The surface that this nanobody covered was a stretch of helices and adjoining loops, oily in the middle and charged around the rim, on a barstar family protein from Pseudomonadota. Nothing was measured in the laboratory: every structure and every effect on binding was a computational prediction.

The target sequence was: MEELIKALYYLLWFPGYFGFNWDALYDCLRDLSWIPCQKIVLVHESLPRLPIDDLQVYLEILRDSVLDWVDDDRHEIEVVFRTIDRSVVESLLKN

The starting nanobody was: EVQLVESGGGVVQPGGSLRLSCVASRILDDDTLMAWYRQTPGNQRDWLATILNESYIRYADSVKGRFTVSRDNAKNTVYLQMNSLRPEDTALYYCRDLKGNYWGQGTLVTVSS

The predicted pose of the binder on its target:
């Protein structure tokens, strides 16, 4: 968890007050006011190595963030996974 | 709609081994993500292991190296091989179909001298 959130912190230039937890990630992916680009593409070359319930929380945060920007043209989030990871992703997002 | 039945629990001495089985009422295929959890009284269920296929198998740190998950799709069965058992492994063990979010009823493992 910590390594994943740190990677996102650096890749997306999260603000210095960032708390390095799931709630902070959720809030930052809904803000993005410091990002000059309209579109953000998060490419996953492999699924994060997390306990299965934490991986589920991460995927839910990503899905919710993608959906929340649909009606707001200031930004767009696209999330990409490998085809071989499809069954795991779909299983965990099937709530 | 899917029924999962765990078996193989019992009483074993510390250092012993057990193999748990989880038999599904429907055919399991390589698209069915399956997991093992355990629960002690008064606590939430703890994740132990997840298996999709030979390319995706994950373990909790607490059991890595001691437990091995496997599956036999021809028998509609997922296994949990538990080695080097300790008193802390005493719990009710559940299998879970993560795709449909189905749980079994559990099988009790007691590690006691």
């Amino acid at each position: 968890m910590e390594e994943l959130i740190k990677a996102l912190y650096y890749l997306l230039w999260f603000p210095g007050y960032f708390g390095f937890n799931w709630d902070a990630l959720y809030d930052c992916l809904r803000d993005l006011s410091w990002i000059p680009c309209q579109k953000i593409v998060l490419v996953h070359e492999s699924l994060p190595r997390l306990p299965i319930d934490d991986l589920q929380v991460y995927l839910e945060i990503l899905r919710d963030s993608v959906l929340d920007w649909v009606d707001d043209d200031r930004h767009e989030i696209e999330v990409v996974f490998r085809t071989i990871d499809r069954s795991v992703v779909e299983s965990l997002l099937k709530n | 709609e899917v029924q999962l039945v765990e078996s193989g629990g019992g009483v074993v001495q510390p250092g012993g081994s057990l193999r748990l089985s989880c038999v599904a009422s429907r055919i399991l295929d390589d698209d069915t993500l399956m997991a093992w959890y355990r629960q002690t009284p008064g606590n939430q269920r703890d994740w132990l292991a997840t298996i999709l296929n030979e390319s995706y198998i994950r373990y909790a740190d607490s059991v890595k190296g001691r437990f091995t998950v496997s599956r036999d799709n021809a028998k509609n069965t997922v296994y949990l091989q538990m080695n080097s058992l300790r008193p802390e492994d005493t719990a009710l063990y559940y299998c879970r179909d993560l795709k449909g979010n189905y749980w079994g009823q559990g099988t009790l493992v007691t590690v006691s001298s």

Residues were numbered sequentially along each chain, without an antibody scheme. Each mutant was compared with the parent, the best design up to that point, and mutations were always in the binder.

The first mutant combined L52Q, Y56F, R58N and L98G. Binder Leu52 had rested on target Ser87 and Tyr56 on Val88, while Arg58 sat near the like-charged Arg49 and Leu98 grazed Ile52 and Ser91. The calculation strongly disfavored the set. No reliable binding mode emerged, so no single mutation could be blamed.

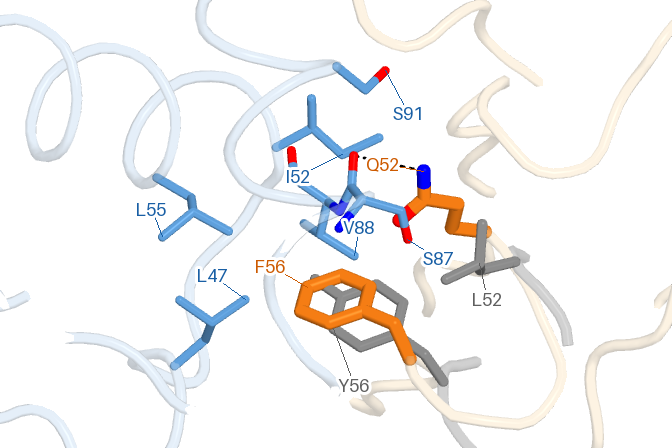
Y56F and L52Q near target Ser87 and Val88, with old side chains gray, new ones orange and target residues blue. Throughout, dashed lines are the polar contacts of just the one model drawn; the discussion ignores those that don't recur across predictions.

Next came N53D, R58N, L98N and K99N. Binder Asn53 had no lasting contact, Arg58 faced target Arg49, and Leu98 and Lys99 both brushed Ser91. The result was a large predicted loss. The complex could not be placed with confidence, leaving the cause open.

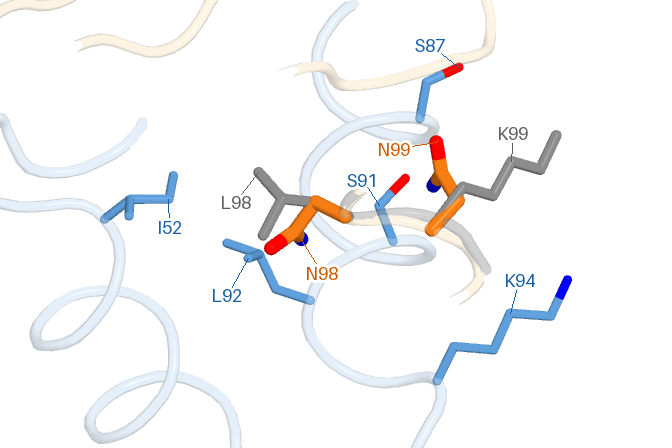
K99N and L98N, overlaid on the parent's pose, near target Ile52, Ser91 and Lys94.

T50W and L52F enlarged two CDR2 residues, which had leaned on target Ile52 and Ser87, respectively. This mutant was expected to be a much weaker binder. Its position was uncertain; two bulky rings so close together may have been hard to accommodate.

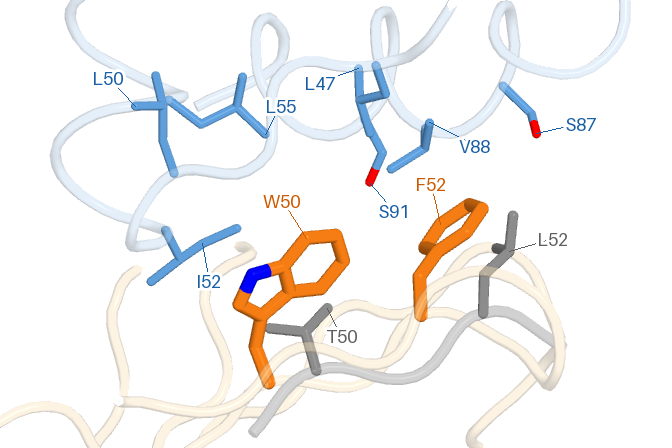
L52F and T50W near target Ile52, Ser87 and Val88.

L98W alone replaced the CDR3 leucine that skimmed target Ile52 and Ser91. Predicted binding was essentially unchanged. The indole lay against Ile52, Gln56 and Leu92, but binder Asp31 lost its hydrogen bond to Ser87 and Leu33 left Val88, so gains and losses plausibly cancelled.

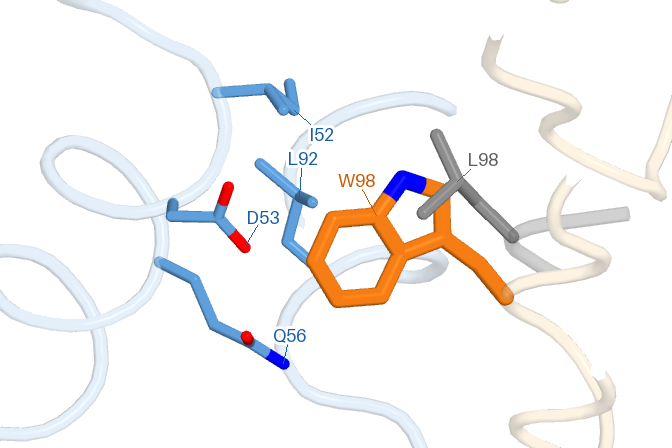
L98W beside target Ile52, Gln56 and Leu92.

Then L33F, R58S, Y59D and L98W were tried together. Binder Leu33 had covered target Val88, Ser91 and Leu92, Arg58 neighbored Arg49, Tyr59 had no stable partner, and Leu98 made only glancing contact. The calculation favored this mutant, and it became the parent.

In a shifted pose, Phe33 added target Ile52 to its partners, and Trp98 met Ile52, Gln56 and Leu92 and hydrogen-bonded to Asp53. Ser58 hardly reached the target, while Asp59 gave Arg49 a salt bridge and a backbone hydrogen bond. Some contacts went, including the bond from binder Tyr37 to target Asp53. Fuller hydrophobic cover and better charge matching probably helped, though the credit belonged to the group.

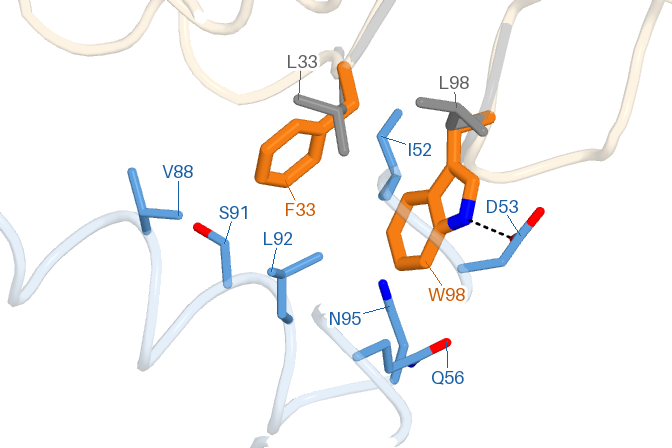
L33F and L98W near target Ile52, Asp53, Val88 and Leu92, with the old binder overlaid on the new pose.

F33L, S58N, D59Y and W98N revisited those positions, where Phe33 and Trp98 covered target Ile52 and Leu92, Ser58 grazed Arg49 and Asp59 paired with it. The combination was computed to be highly unfavorable. No dependable complex was found, perhaps because both rings and the acid went at once.

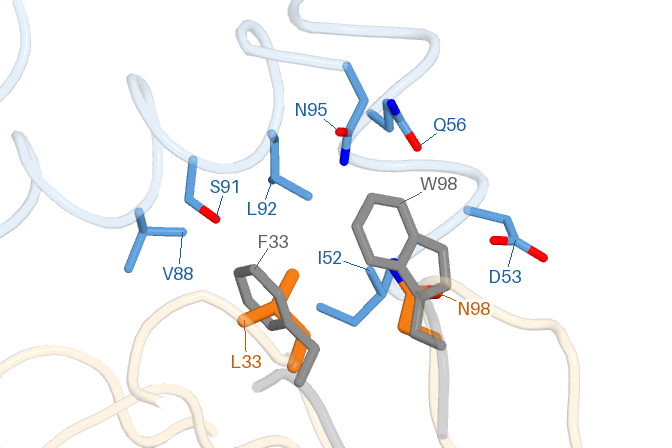
F33L and W98N near target Ile52, Asp53 and Leu92.

F33S and D59N altered the CDR1 ring lying over target Ile52, Val88, Ser91 and Leu92, and the acid paired with Arg49. The mutant was predicted to bind far more weakly. Its pose was unresolved. Serine offers little hydrophobic surface and asparagine no charge, and either could have mattered.

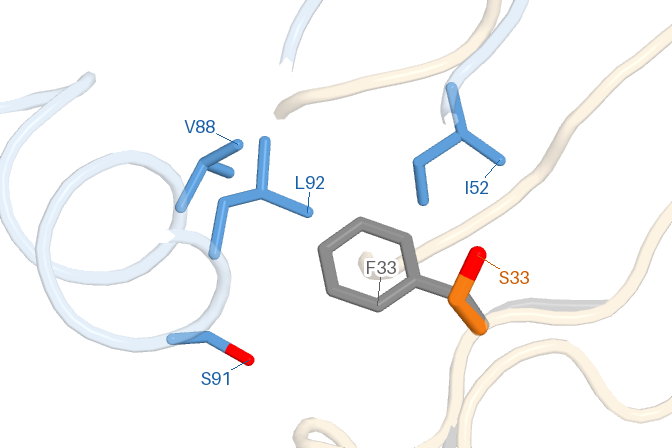
F33S near target Ile52, Val88, Ser91 and Leu92.

T50W was then made by itself, replacing the threonine against target Ile52. It brought a predicted gain and was carried forward. Trp50 spread over Pro51, Ile52, Leu55 and Val88 and hydrogen-bonded to the backbone of target Leu50, while binder Tyr56 gained a hydrogen bond to Asp85. An indole, broad and oily with a donor NH, seemed well suited here. The earlier loss with T50W might therefore have reflected L52F or the different parent.

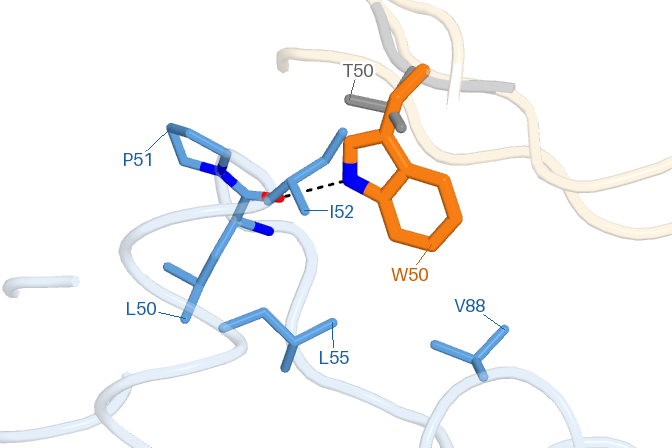
T50W among target Leu50, Pro51, Ile52, Leu55 and Val88.

N53D and K99R followed. Binder Asn53 just reached target Ser87, and Lys99 had no persistent contact. The pair was computed to be favorable, and both were kept. Binder Asp53 held no steady contact, but Arg99 hydrogen-bonded to the side chain and backbone of target Ser91, despite the nearby positive charge of Lys94. The guanidinium's multiple donors offered a likely explanation, although neither mutation was tested alone.

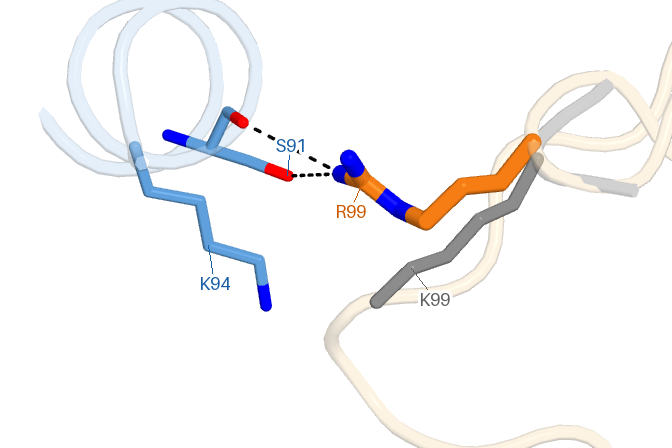
K99R beside target Ser91 and Lys94.

Another mutant carried D31Y, F33L, L52I and R99K. Binder Asp31 by now bonded to target Ser91 and Lys94, Phe33 covered the oily center, Leu52 touched Ser87 and Val88, and Arg99 held Ser91. A steep predicted loss followed. The binder shifted, and Tyr31 found Arg82, Ile84, Asp85 and Val88. However, Leu33 kept only target Ile52 and Val88, the new isoleucine only Val88, and Lys99 scarcely met Ser91. The fresh contacts apparently could not replace the hold around Ser91.

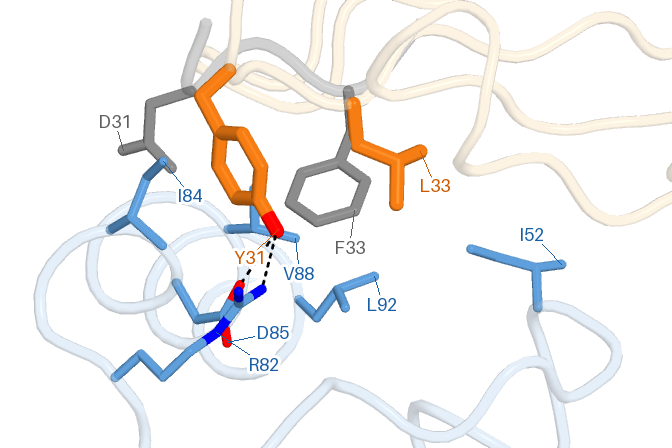
F33L and D31Y near target Arg82, Asp85 and Val88, with the old binder overlaid on the new pose.

D59P replaced the aspartate that held target Arg49 through a salt bridge and a backbone hydrogen bond. The calculation found little difference, and the parent stayed. Proline simply rested against Arg49. The salt bridge thus appeared dispensable, possibly because ion pairs at an exposed rim compete with water.

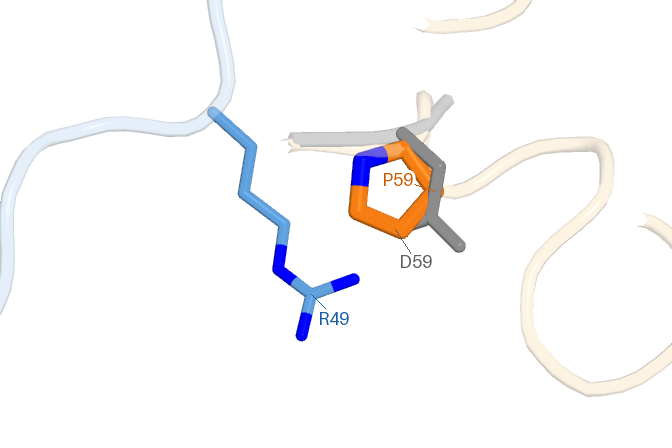
D59P beside target Arg49.

W50I exchanged the indole that bonded to the target Leu50 backbone and covered Pro51, Ile52, Leu55 and Val88. Binding was predicted to be much weaker. No credible pose remained. Hydrophobicity alone seemed insufficient: isoleucine, like the original threonine, lacks tryptophan's reach and ring NH.

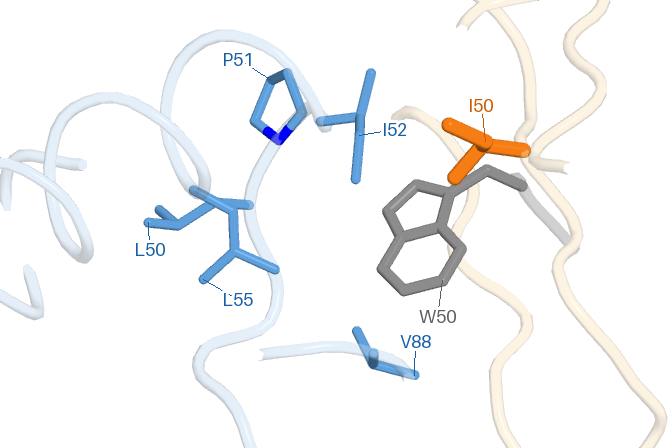
W50I near target Leu50, Ile52, Leu55 and Val88.

D31R, Y56F, D59E and R96L changed residues that had made polar links to target Lys94, Asp85, Arg49 and Asp53, respectively. The set was heavily disfavored by the calculation. Arg31 and Leu96 had no lasting partners, Glu59 only brushed Arg49, and Phe56 lay on Ile84, Ser87 and Val88 without a hydrogen bond. Stripping so much of the polar rim probably accounted for the loss.

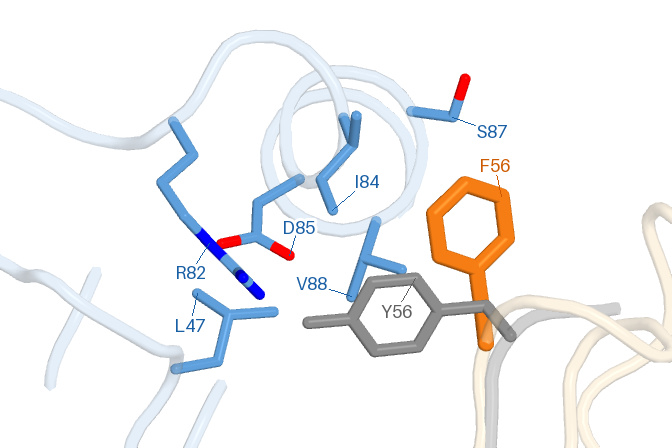
Y56F near target Ile84, Asp85, Ser87 and Val88.

F33N, S58D, R96Y and R99L came next. Binder Phe33 had covered the center, Ser58 skimmed target Arg49 and Leu50, Arg96 paired with Asp53, and Arg99 bonded to Ser91. A far weaker binder was expected. The model gave no trustworthy arrangement; putting an amide on the oily patch while removing both arginines may have been too much.

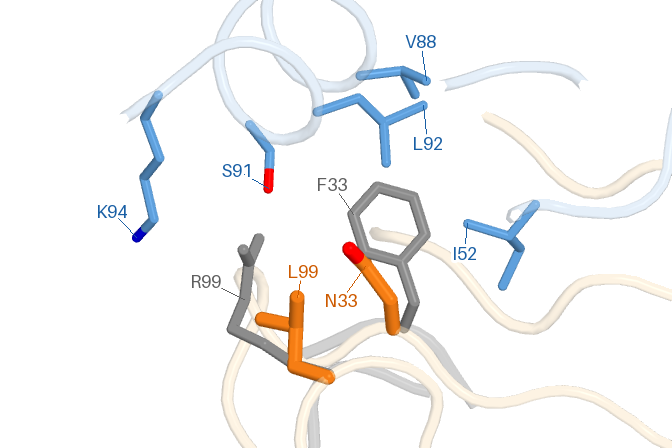
F33N and R99L, overlaid on the parent's pose, near target Val88, Ser91 and Leu92.

D31T, Y56F, R96P and W98F replaced binder residues linked to target Lys94, Asp85 and, for both Arg96 and Trp98, Asp53. Here the predicted loss was severe. No pose was convincing, but neither proline nor phenylalanine could have supplied the side-chain bonds to Asp53.

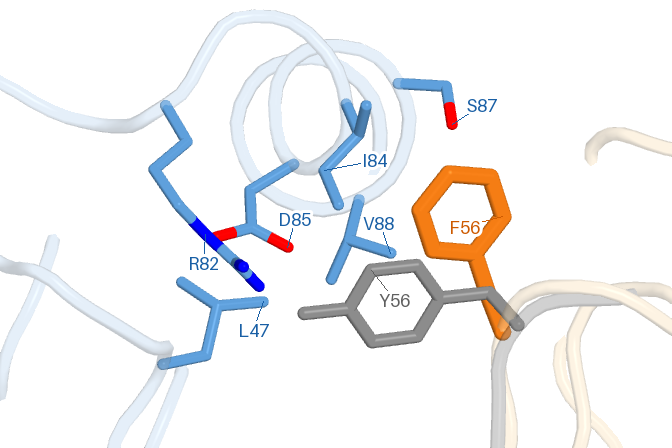
Y56F near target Leu47, Asp85 and Val88.

Y56F on its own removed the hydroxyl from a tyrosine that touched target Leu47, Asp85 and Val88 and hydrogen-bonded to Asp85. It was computed to be unfavorable. Phe56 settled on Ser87 and Val88, away from Leu47 and Asp85. The hydroxyl likely anchored the ring, although this loss was smaller than in the combinations containing Y56F.

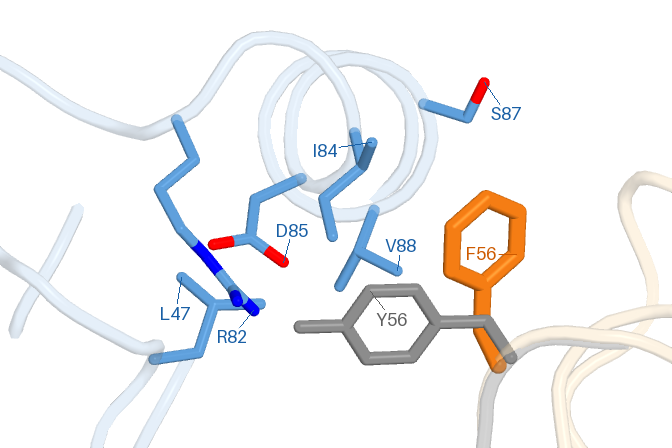
Y56F near target Leu47, Asp85, Ser87 and Val88.

The best design overall carried L33F, T50W, N53D, R58S, Y59D, L98W and K99R. It had a confidently modelled interface and was predicted to bind far more tightly than the starting nanobody.

Its sequence was: EVQLVESGGGVVQPGGSLRLSCVASRILDDDTFMAWYRQTPGNQRDWLAWILDESYISDADSVKGRFTVSRDNAKNTVYLQMNSLRPEDTALYYCRDWRGNYWGQGTLVTVSS

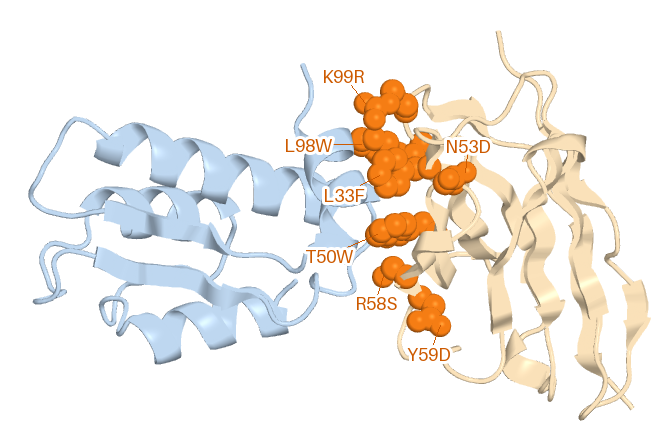
The final complex, with the target pale blue, the binder pale orange and side chains differing from the start as orange spheres.

Taken together, the predictions favored large aromatic side chains over target Ile52, Leu55, Val88 and Leu92. Tryptophan at binder position 50 had the clearest support, with Phe33 and Trp98 alongside it in the best design. Around that center they favored matched polar partners: the binder's Tyr56 hydroxyl for target Asp85 and, on evidence from grouped mutations only, Arg96 for Asp53, Arg99 for Ser91 and Asp31 for Lys94. Facing target Arg49, position 59 accepted aspartate or proline. The calculations argued against shrinking the central rings or making them polar, dropping the Tyr56 hydroxyl, and giving up several rim bonds at once.